# Redesigning a minibinder for a MarR family regulator

The binder covers a largely helical surface on its target, a MarR family winged helix-turn-helix transcriptional regulator from Actinomycetes. This surface runs from a hydrophobic patch flanked by charges, across a loop with exposed backbone, to a positively charged helix. All structures and binding outcomes here are predicted from models of the complex, not measured.

Target sequence: MPLDPVDALVQLSFVVQRAIATAGAAHDLSVVQVRMLGILRDREPGMLELGVHLGLDKSSVTGLVSRAEKRGLVRRSASPHDGRVVLVSLTAAGREVTERGEAEIRDRVFALTEHLTARQRAELTMLVGTIVGDESESGEREESGEREESGEREESGEREESGEREA

Starting binder, 76 residues: MSRRQRRRLRLILILKPLVTRLARRLAKAVEQAARDAGGDEEVEEEADRIADGIYRAEDRATFRLSDLYFAVRNAR

Backbone model:
Amino acid sequence: MPLDPVDALVQLSFVVQRAIATAGAAHDLSVVQVRMLGILRDREPGMLELGVHLGLDKSSVTGLVSRAEKRGLVRRSASPHDGRVVLVSLTAAGREVTERGEAEIRDRVFALTEHLTARQRAELTMLVGTIVGDESESGEREESGEREESGEREESGEREESGEREA
Amino acid sequence: MSRRQRRRLRLILILKPLVTRLARRLAKAVEQAARDAGGDEEVEEEADRIADGIYRAEDRATFRLSDLYFAVRNAR
């Protein structure tokens, strides 16, 4: 019943992730597709770089990109600096879907705070900014959605089980 | 919170990344099976639909695990 800070952050991450998934489903997108499109809004990464950001191996990110390309949301092109590097970018249709989805995510996430006063929202923003500011020095590779900070840290083998990574 | 309750919460947090890993392997296997079947466009299009569906099912399963987490955390 008492909510400590770690449990609070874990539970918050679950409700935020649901908002993202709900917005994505309205556009026939999975969470991983929403994350990919969000990265592409600001960048045109190489295929392998995109996979690193998403936590996917090469074949998985290639399949993800191929399916998005067939839907007309992204396209591949050769890098002007190295023709062997495949860049991934949004199409005009992909940008429109991405921007609408992000607006919906913003609305849904803001609604999670509807019972807070404006002062409490400002305090929350400040505290979260401190947390993610510390993480931004090392967390630029974390756009993996919460980086699964609560889950990933616990089961990523830190735990006592040292030999049982059956994954 | 009880020791049993903490163990259950930890197990749920372990299960979420396992669901993700399974979904990725299944989607890859479906795509590979379609390629191995000789490149029939209808087969490949169906495989694409299945792969996308697997990722959306992953989303739903992990949300159900999140709901279970809340239920265990707040159990009375």

The binder's second helix makes most of the starting contacts, reaching from target Asp7, Phe14 and Arg18, past Ser30 and Val31, to Arg67 and Lys70. Its first helix also touches the target.

## Design 1: K16R/F63W

What happens when binder Lys16 and Phe63 become larger relatives?

Prediction: Binding is about unchanged, and the starting design stays. On the first helix, Arg16 keeps lysine's contact with target Phe14 and adds a hydrogen bond to target Gln17. On the second, Trp63 rests against target Arg18 and Ala21, as phenylalanine does. An added bond need not bring a net gain.

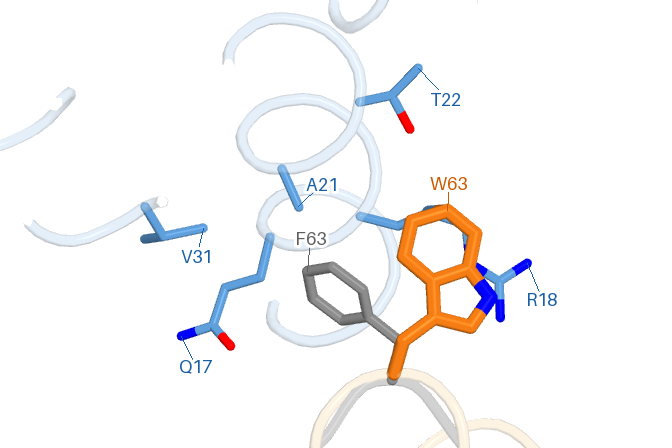
F63W is shown with the old side chain gray, the new one orange, and target residues including Arg18 and Ala21 blue. The close-ups each come from a single predicted structure, whose polar contacts are dashed; the text follows the consensus of the predictions, so the two can differ.

## Design 2: R24K/D48P

How does the binder fare with lysine at 24 and proline at 48?

Prediction: It ranks worse than the start. Binder Arg24 originally touches target Leu56 and hydrogen-bonds to the Gly55 backbone, while binder Asp48 lies against target Arg67 and pairs with Lys70. The variant has no reliable placement. Proline removes a charge and may distort the second helix, but either replacement could contribute.

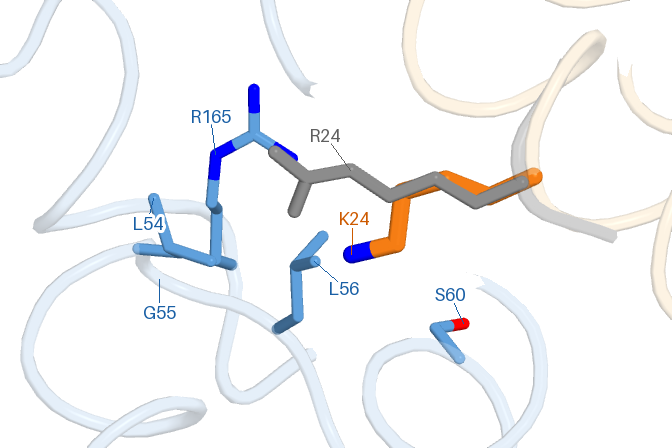
R24K is shown near target Gly55, Leu56 and Ser60.

## Design 3: D48H/R73M

What follows from replacing charges near both ends of the second helix?

Prediction: The modelled interaction gets weaker. In the starting design, binder Asp48 forms a salt bridge with target Lys70, and binder Arg73 with target Asp7. The new contacts are uncertain, but neither histidine nor methionine supplies the charge those pairs need.

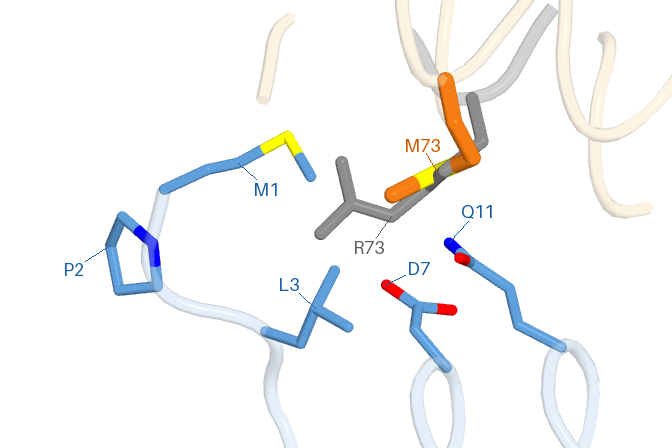
R73M is shown with target Pro2, Asp7 and Gln11.

## Design 4: L13M/I14Y/D59M

What do methionines at 13 and 59 do alongside tyrosine at 14?

Prediction: Computed affinity is far lower, and the binder's position is unresolved. Binder Leu13 originally touches target Phe14, while binder Ile14 has no lasting contact. Binder Asp59 fits against target Ser30 and Val31 and hydrogen-bonds to the Val31 backbone. Methionine probably forfeits that bond, though its effect is not isolated.

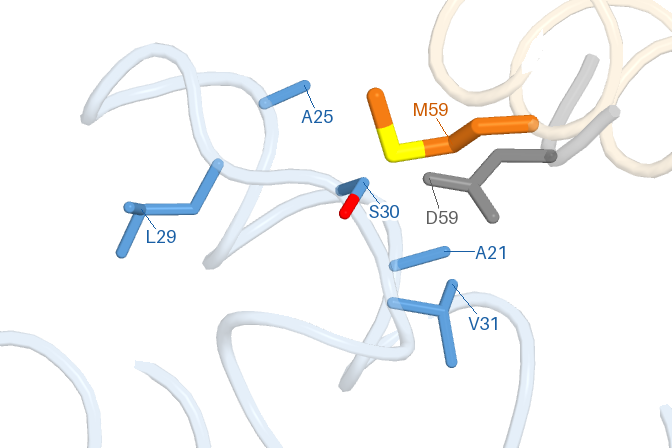
D59M is shown beside target Leu29, Ser30 and Val31.

## Design 5: R56G/R73M

What if two arginines on the second helix become glycine and methionine?

Prediction: The pair is expected to impair binding. Binder Arg56 originally engages both the charge and the backbone of target Asp28, and binder Arg73 pairs with target Asp7. No dependable pose emerges. Lost charge pairing is a plausible cause, and glycine may also loosen the helix.

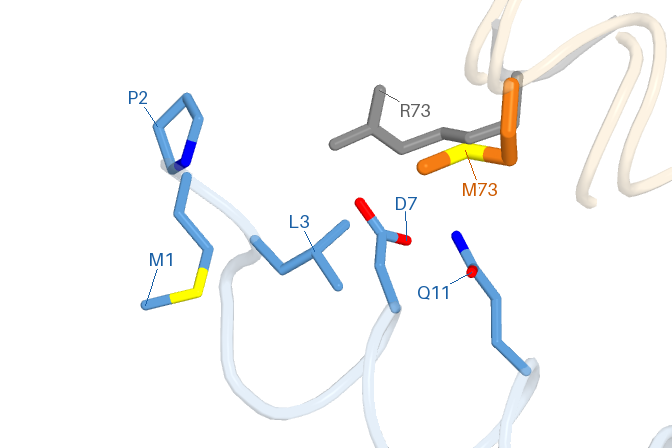
R73M appears among target Leu3, Asp7 and Gln11.

## Design 6: R56I/D67Y/R73L

How do bulky, uncharged side chains suit positions 56, 67 and 73?

Prediction: This design ranks worse than the start. The replacements remove the binder's salt-bridge partners for target Asp28, Arg18 and Asp7, respectively. The new arrangement is unclear, but hydrophobic bulk apparently does not compensate for losing these charges together.

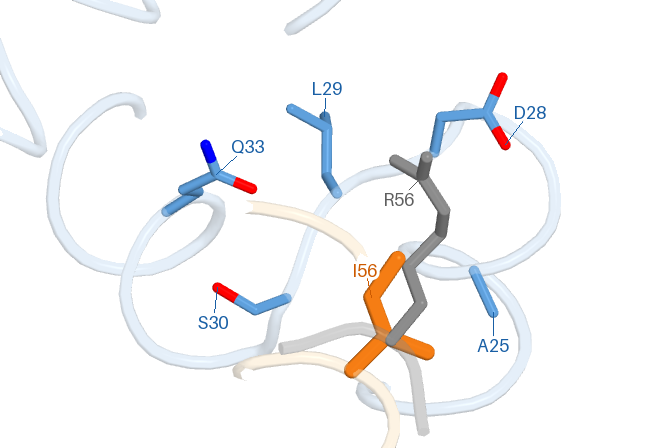
R56I is shown near target Asp28, Leu29 and Ser30.

## Design 7: L13Y/Y69F

What comes of introducing tyrosine at 13 and removing the hydroxyl at 69?

Prediction: Modelled binding is weaker, with no trustworthy pose. Binder Tyr69 originally lies across target Val10, Gln11 and Phe14 and hydrogen-bonds to Asp7. Phenylalanine cannot make that side-chain bond, and tyrosine at 13 might crowd the spot where leucine meets target Phe14.

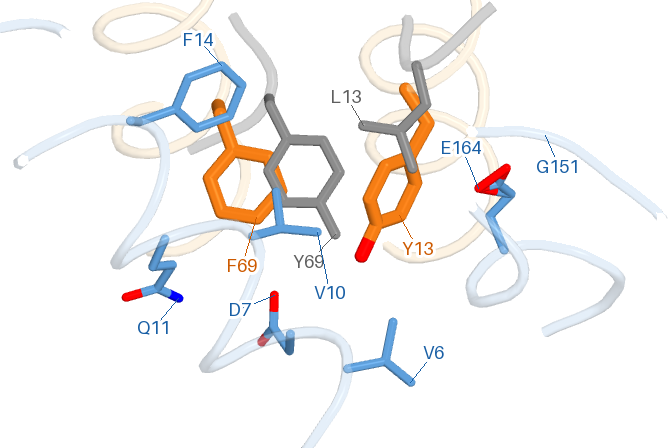
Y69F and L13Y are shown with target Asp7, Val10, Gln11 and Phe14.

## Design 8: D52W

What does tryptophan do in place of binder Asp52?

Prediction: This single replacement makes computed binding far weaker. Asp52, on the second helix, forms a salt bridge with target Arg67. The variant cannot be placed with confidence, but exchanging a small acid for a large neutral ring probably costs an important charge pair.

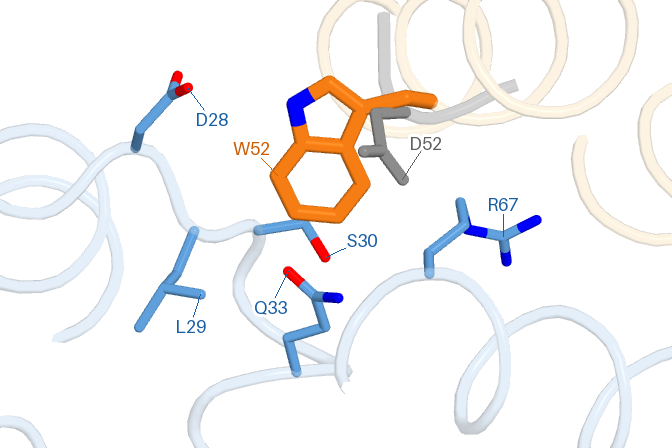
D52W is shown with target Ser30, Gln33 and Arg67.

## Design 9: T62I/F63D

What if position 62 becomes hydrophobic and its neighbour acidic?

Prediction: Modelled affinity is higher, making this the best design so far, and both replacements carry forward. Binder Thr62 has no steady contact, whereas Ile62 nestles against target Phe14 and Gln17. Binder Asp63 exchanges phenylalanine's packing against target Arg18 and Ala21 for a salt bridge with Arg18. Both changes look chemically well matched, so neither takes sole credit.

The binder also shifts. Among other adjustments, its Leu13 moves from target Phe14 to Val10, its Phe70 leaves target Phe14, and its Ser66 gains a hydrogen bond to target Arg18.

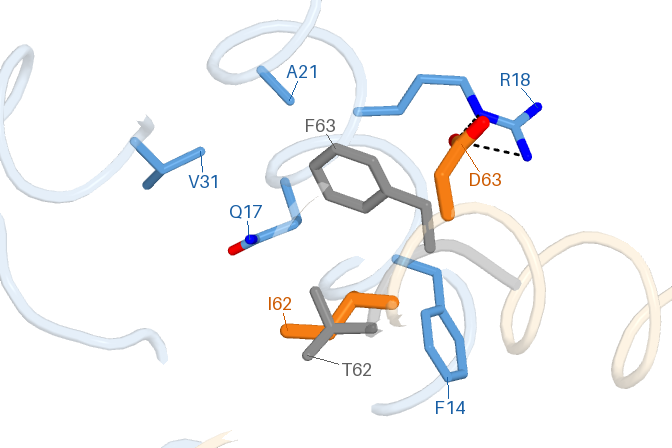
T62I and F63D are shown beside target Phe14, Gln17, Arg18 and Ala21.

## Design 10: D59E

How does lengthening the acid at 59 affect binding?

Prediction: The design ranks far worse than the best so far, and its pose is uncertain. Glutamate keeps the charge but adds a methylene group. This suggests that binder Asp59 needs its short reach to fit against target Ser30 and bond to the Val31 backbone.

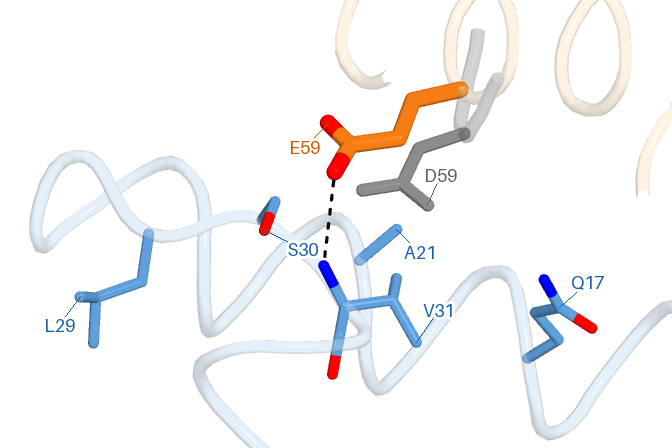
D59E is shown near target Ala21, Ser30 and Val31.

## Design 11: D52L

What happens with leucine at 52?

Prediction: The modelled interaction gets far weaker. Binder Asp52 now both rests against and pairs with target Arg67, while the variant has no clear placement. Leucine is much closer to aspartate in size than tryptophan is, so loss of the carboxylate seems a better explanation for both results than bulk.

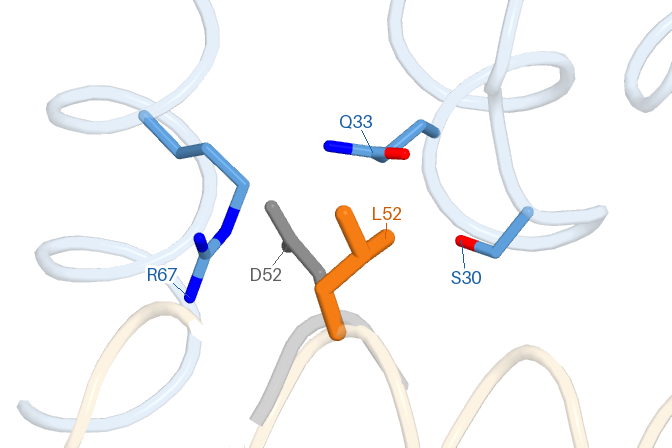
D52L appears with target Ser30, Gln33 and Arg67.

## Design 12: T20K/R24Q/D40S

What do two replacements on the first helix and one in the loop bring?

Prediction: Computed binding is stronger, and all three join the best design so far. Binder Gln24 touches target Leu56 just as arginine does, and positions 20 and 40 have no steady target contact before or after. Binder Leu13 regains contact with target Phe14, but the contacts do not clearly explain the gain.

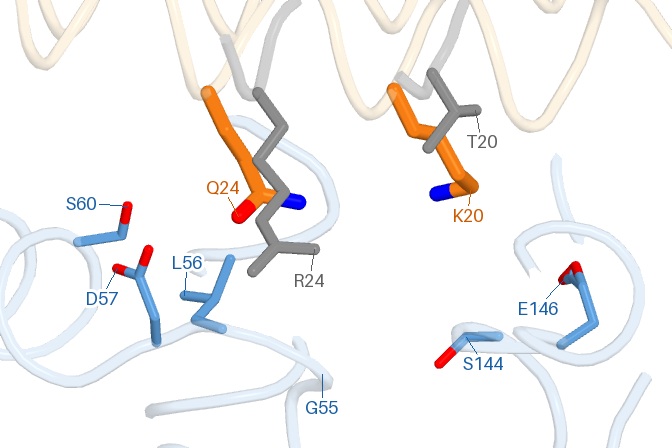
R24Q and T20K are shown with target Gly55, Leu56 and Asp57.

## Design 13: K16N/Y69F/F70V

How does the interface respond to smaller side chains at 16, 69 and 70?

Prediction: Expected affinity is lower than for design 12. Binder Lys16 only grazes target Phe14 and Gln17, and asparagine grazes Phe14 alone. Binder Phe69 keeps the ring contacts but loses the hydrogen bond to target Asp7, while Val70 loses phenylalanine's contacts with target Gln11 and Val15. Either loss could matter.

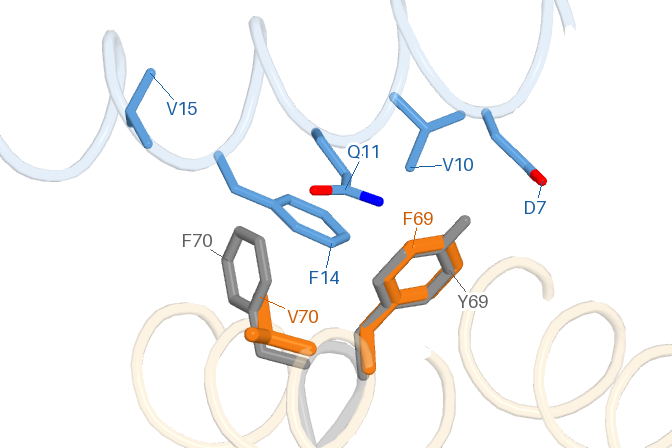
Y69F and F70V are shown with target Asp7, Gln11, Phe14 and Val15.

## Design 14: Q24Y/R56S/Y69Q

What results from tyrosine at 24, serine at 56 and glutamine at 69?

Prediction: Together they are expected to impair binding greatly. Beforehand, binder Gln24 touches target Leu56, binder Arg56 meets target Ser30 and the Asp28 backbone, and binder Tyr69 covers the patch around target Val10. Losing that ring may be costly, but without a reliable pose the cause remains open.

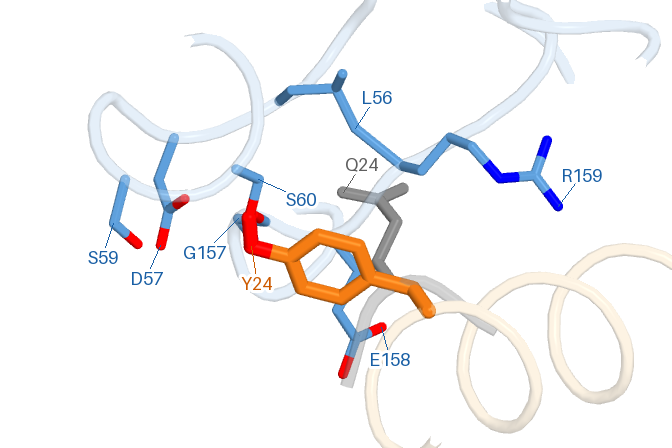
Q24Y is shown near target Leu56, Asp57 and Ser60.

## Design 15: S66G

What if binder Ser66 loses its side chain?

Prediction: The design ranks better, and Gly66 is kept in the best design so far. Serine sits against target Phe14, whereas glycine only brushes it. Glycine usually destabilizes helices, but here it may leave room for the target's ring. The contacts alone do not establish why it helps.

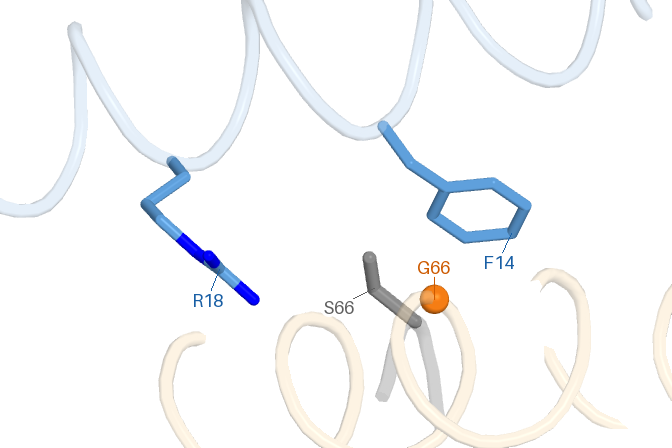
S66G is shown with target Phe14 and Arg18.

## Design 16: L26R/R56L

What follows when binder Leu26 and Arg56 swap side chains?

Prediction: Modelled affinity is about level with design 15, and neither replacement is kept. Position 26 makes no steady target contact either way. Binder Leu56 still touches target Ser30 but loses Leu29 and the bond to the Asp28 backbone. It also removes a positive charge near target Arg71, which may offset those losses.

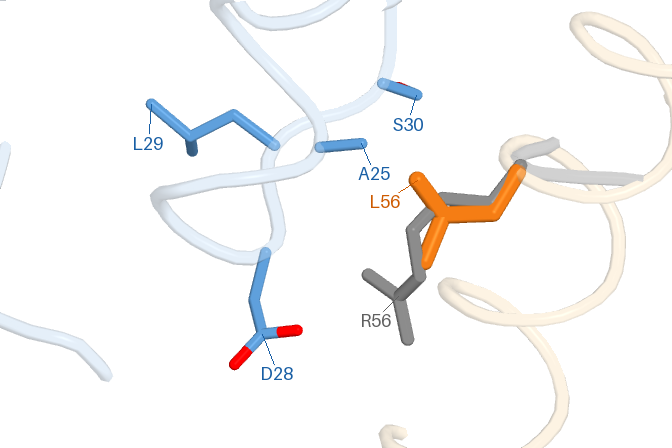
R56L is shown beside target Asp28, Leu29 and Ser30.

## Design 17: D59M/F70P

How do methionine at 59 and proline at 70 fare?

Prediction: Computed binding is far weaker, with no well-defined pose. Methionine probably gives up aspartate's bond to the target Val31 backbone. Proline removes the ring that meets target Gln11 and Val15 and may kink the helix. The two effects cannot be separated.

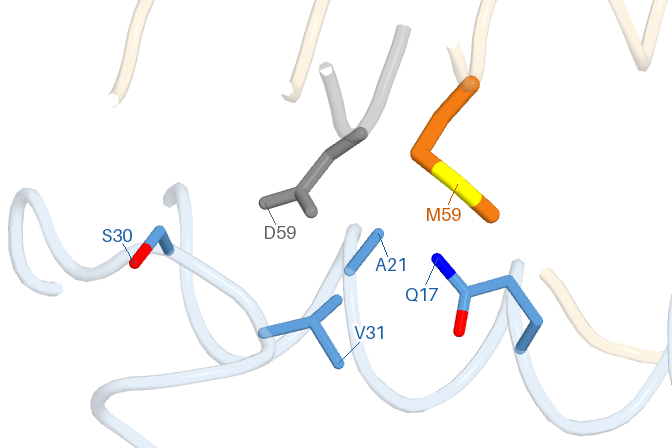
D59M is laid onto the earlier design's pose, near target Ala21, Ser30 and Val31.

## The final binder: T20K/R24Q/D40S/T62I/F63D/S66G

Design 15 is the best overall. It ranks far better than the start, and its interface is predicted with confidence.

Final sequence: MSRRQRRRLRLILILKPLVKRLAQRLAKAVEQAARDAGGSEEVEEEADRIADGIYRAEDRAIDRLGDLYFAVRNAR

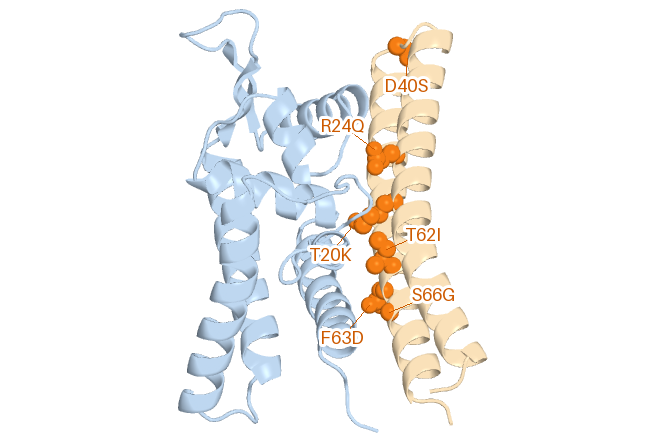
The final complex is shown with the target pale blue, the binder pale orange, and side chains that differ from the start as orange spheres.

## What this target wants from a binder

The predictions favor a long helix with precisely placed acids. Single replacements give the clearest support to binder Asp52, facing target Arg67, and binder Asp59, at the target Val31 backbone. Avoid hydrophobic residues at 52 and longer side chains at 59, even glutamate.

Around target Phe14, the models favor hydrophobic packing from binder Leu13, Ile62, Tyr69 and Phe70, with glycine at 66 and the tyrosine hydroxyl reaching target Asp7. They also favor complementary charges: binder Asp63 and Asp67 for target Arg18, binder Asp48 for target Lys70, and binder Arg73 for target Asp7. Apart from Gly66, these preferences rest on combined replacements and are less certain. Binder Arg56 appears more negotiable, but designs that strip several salt bridges or put proline in the second helix consistently rank worse.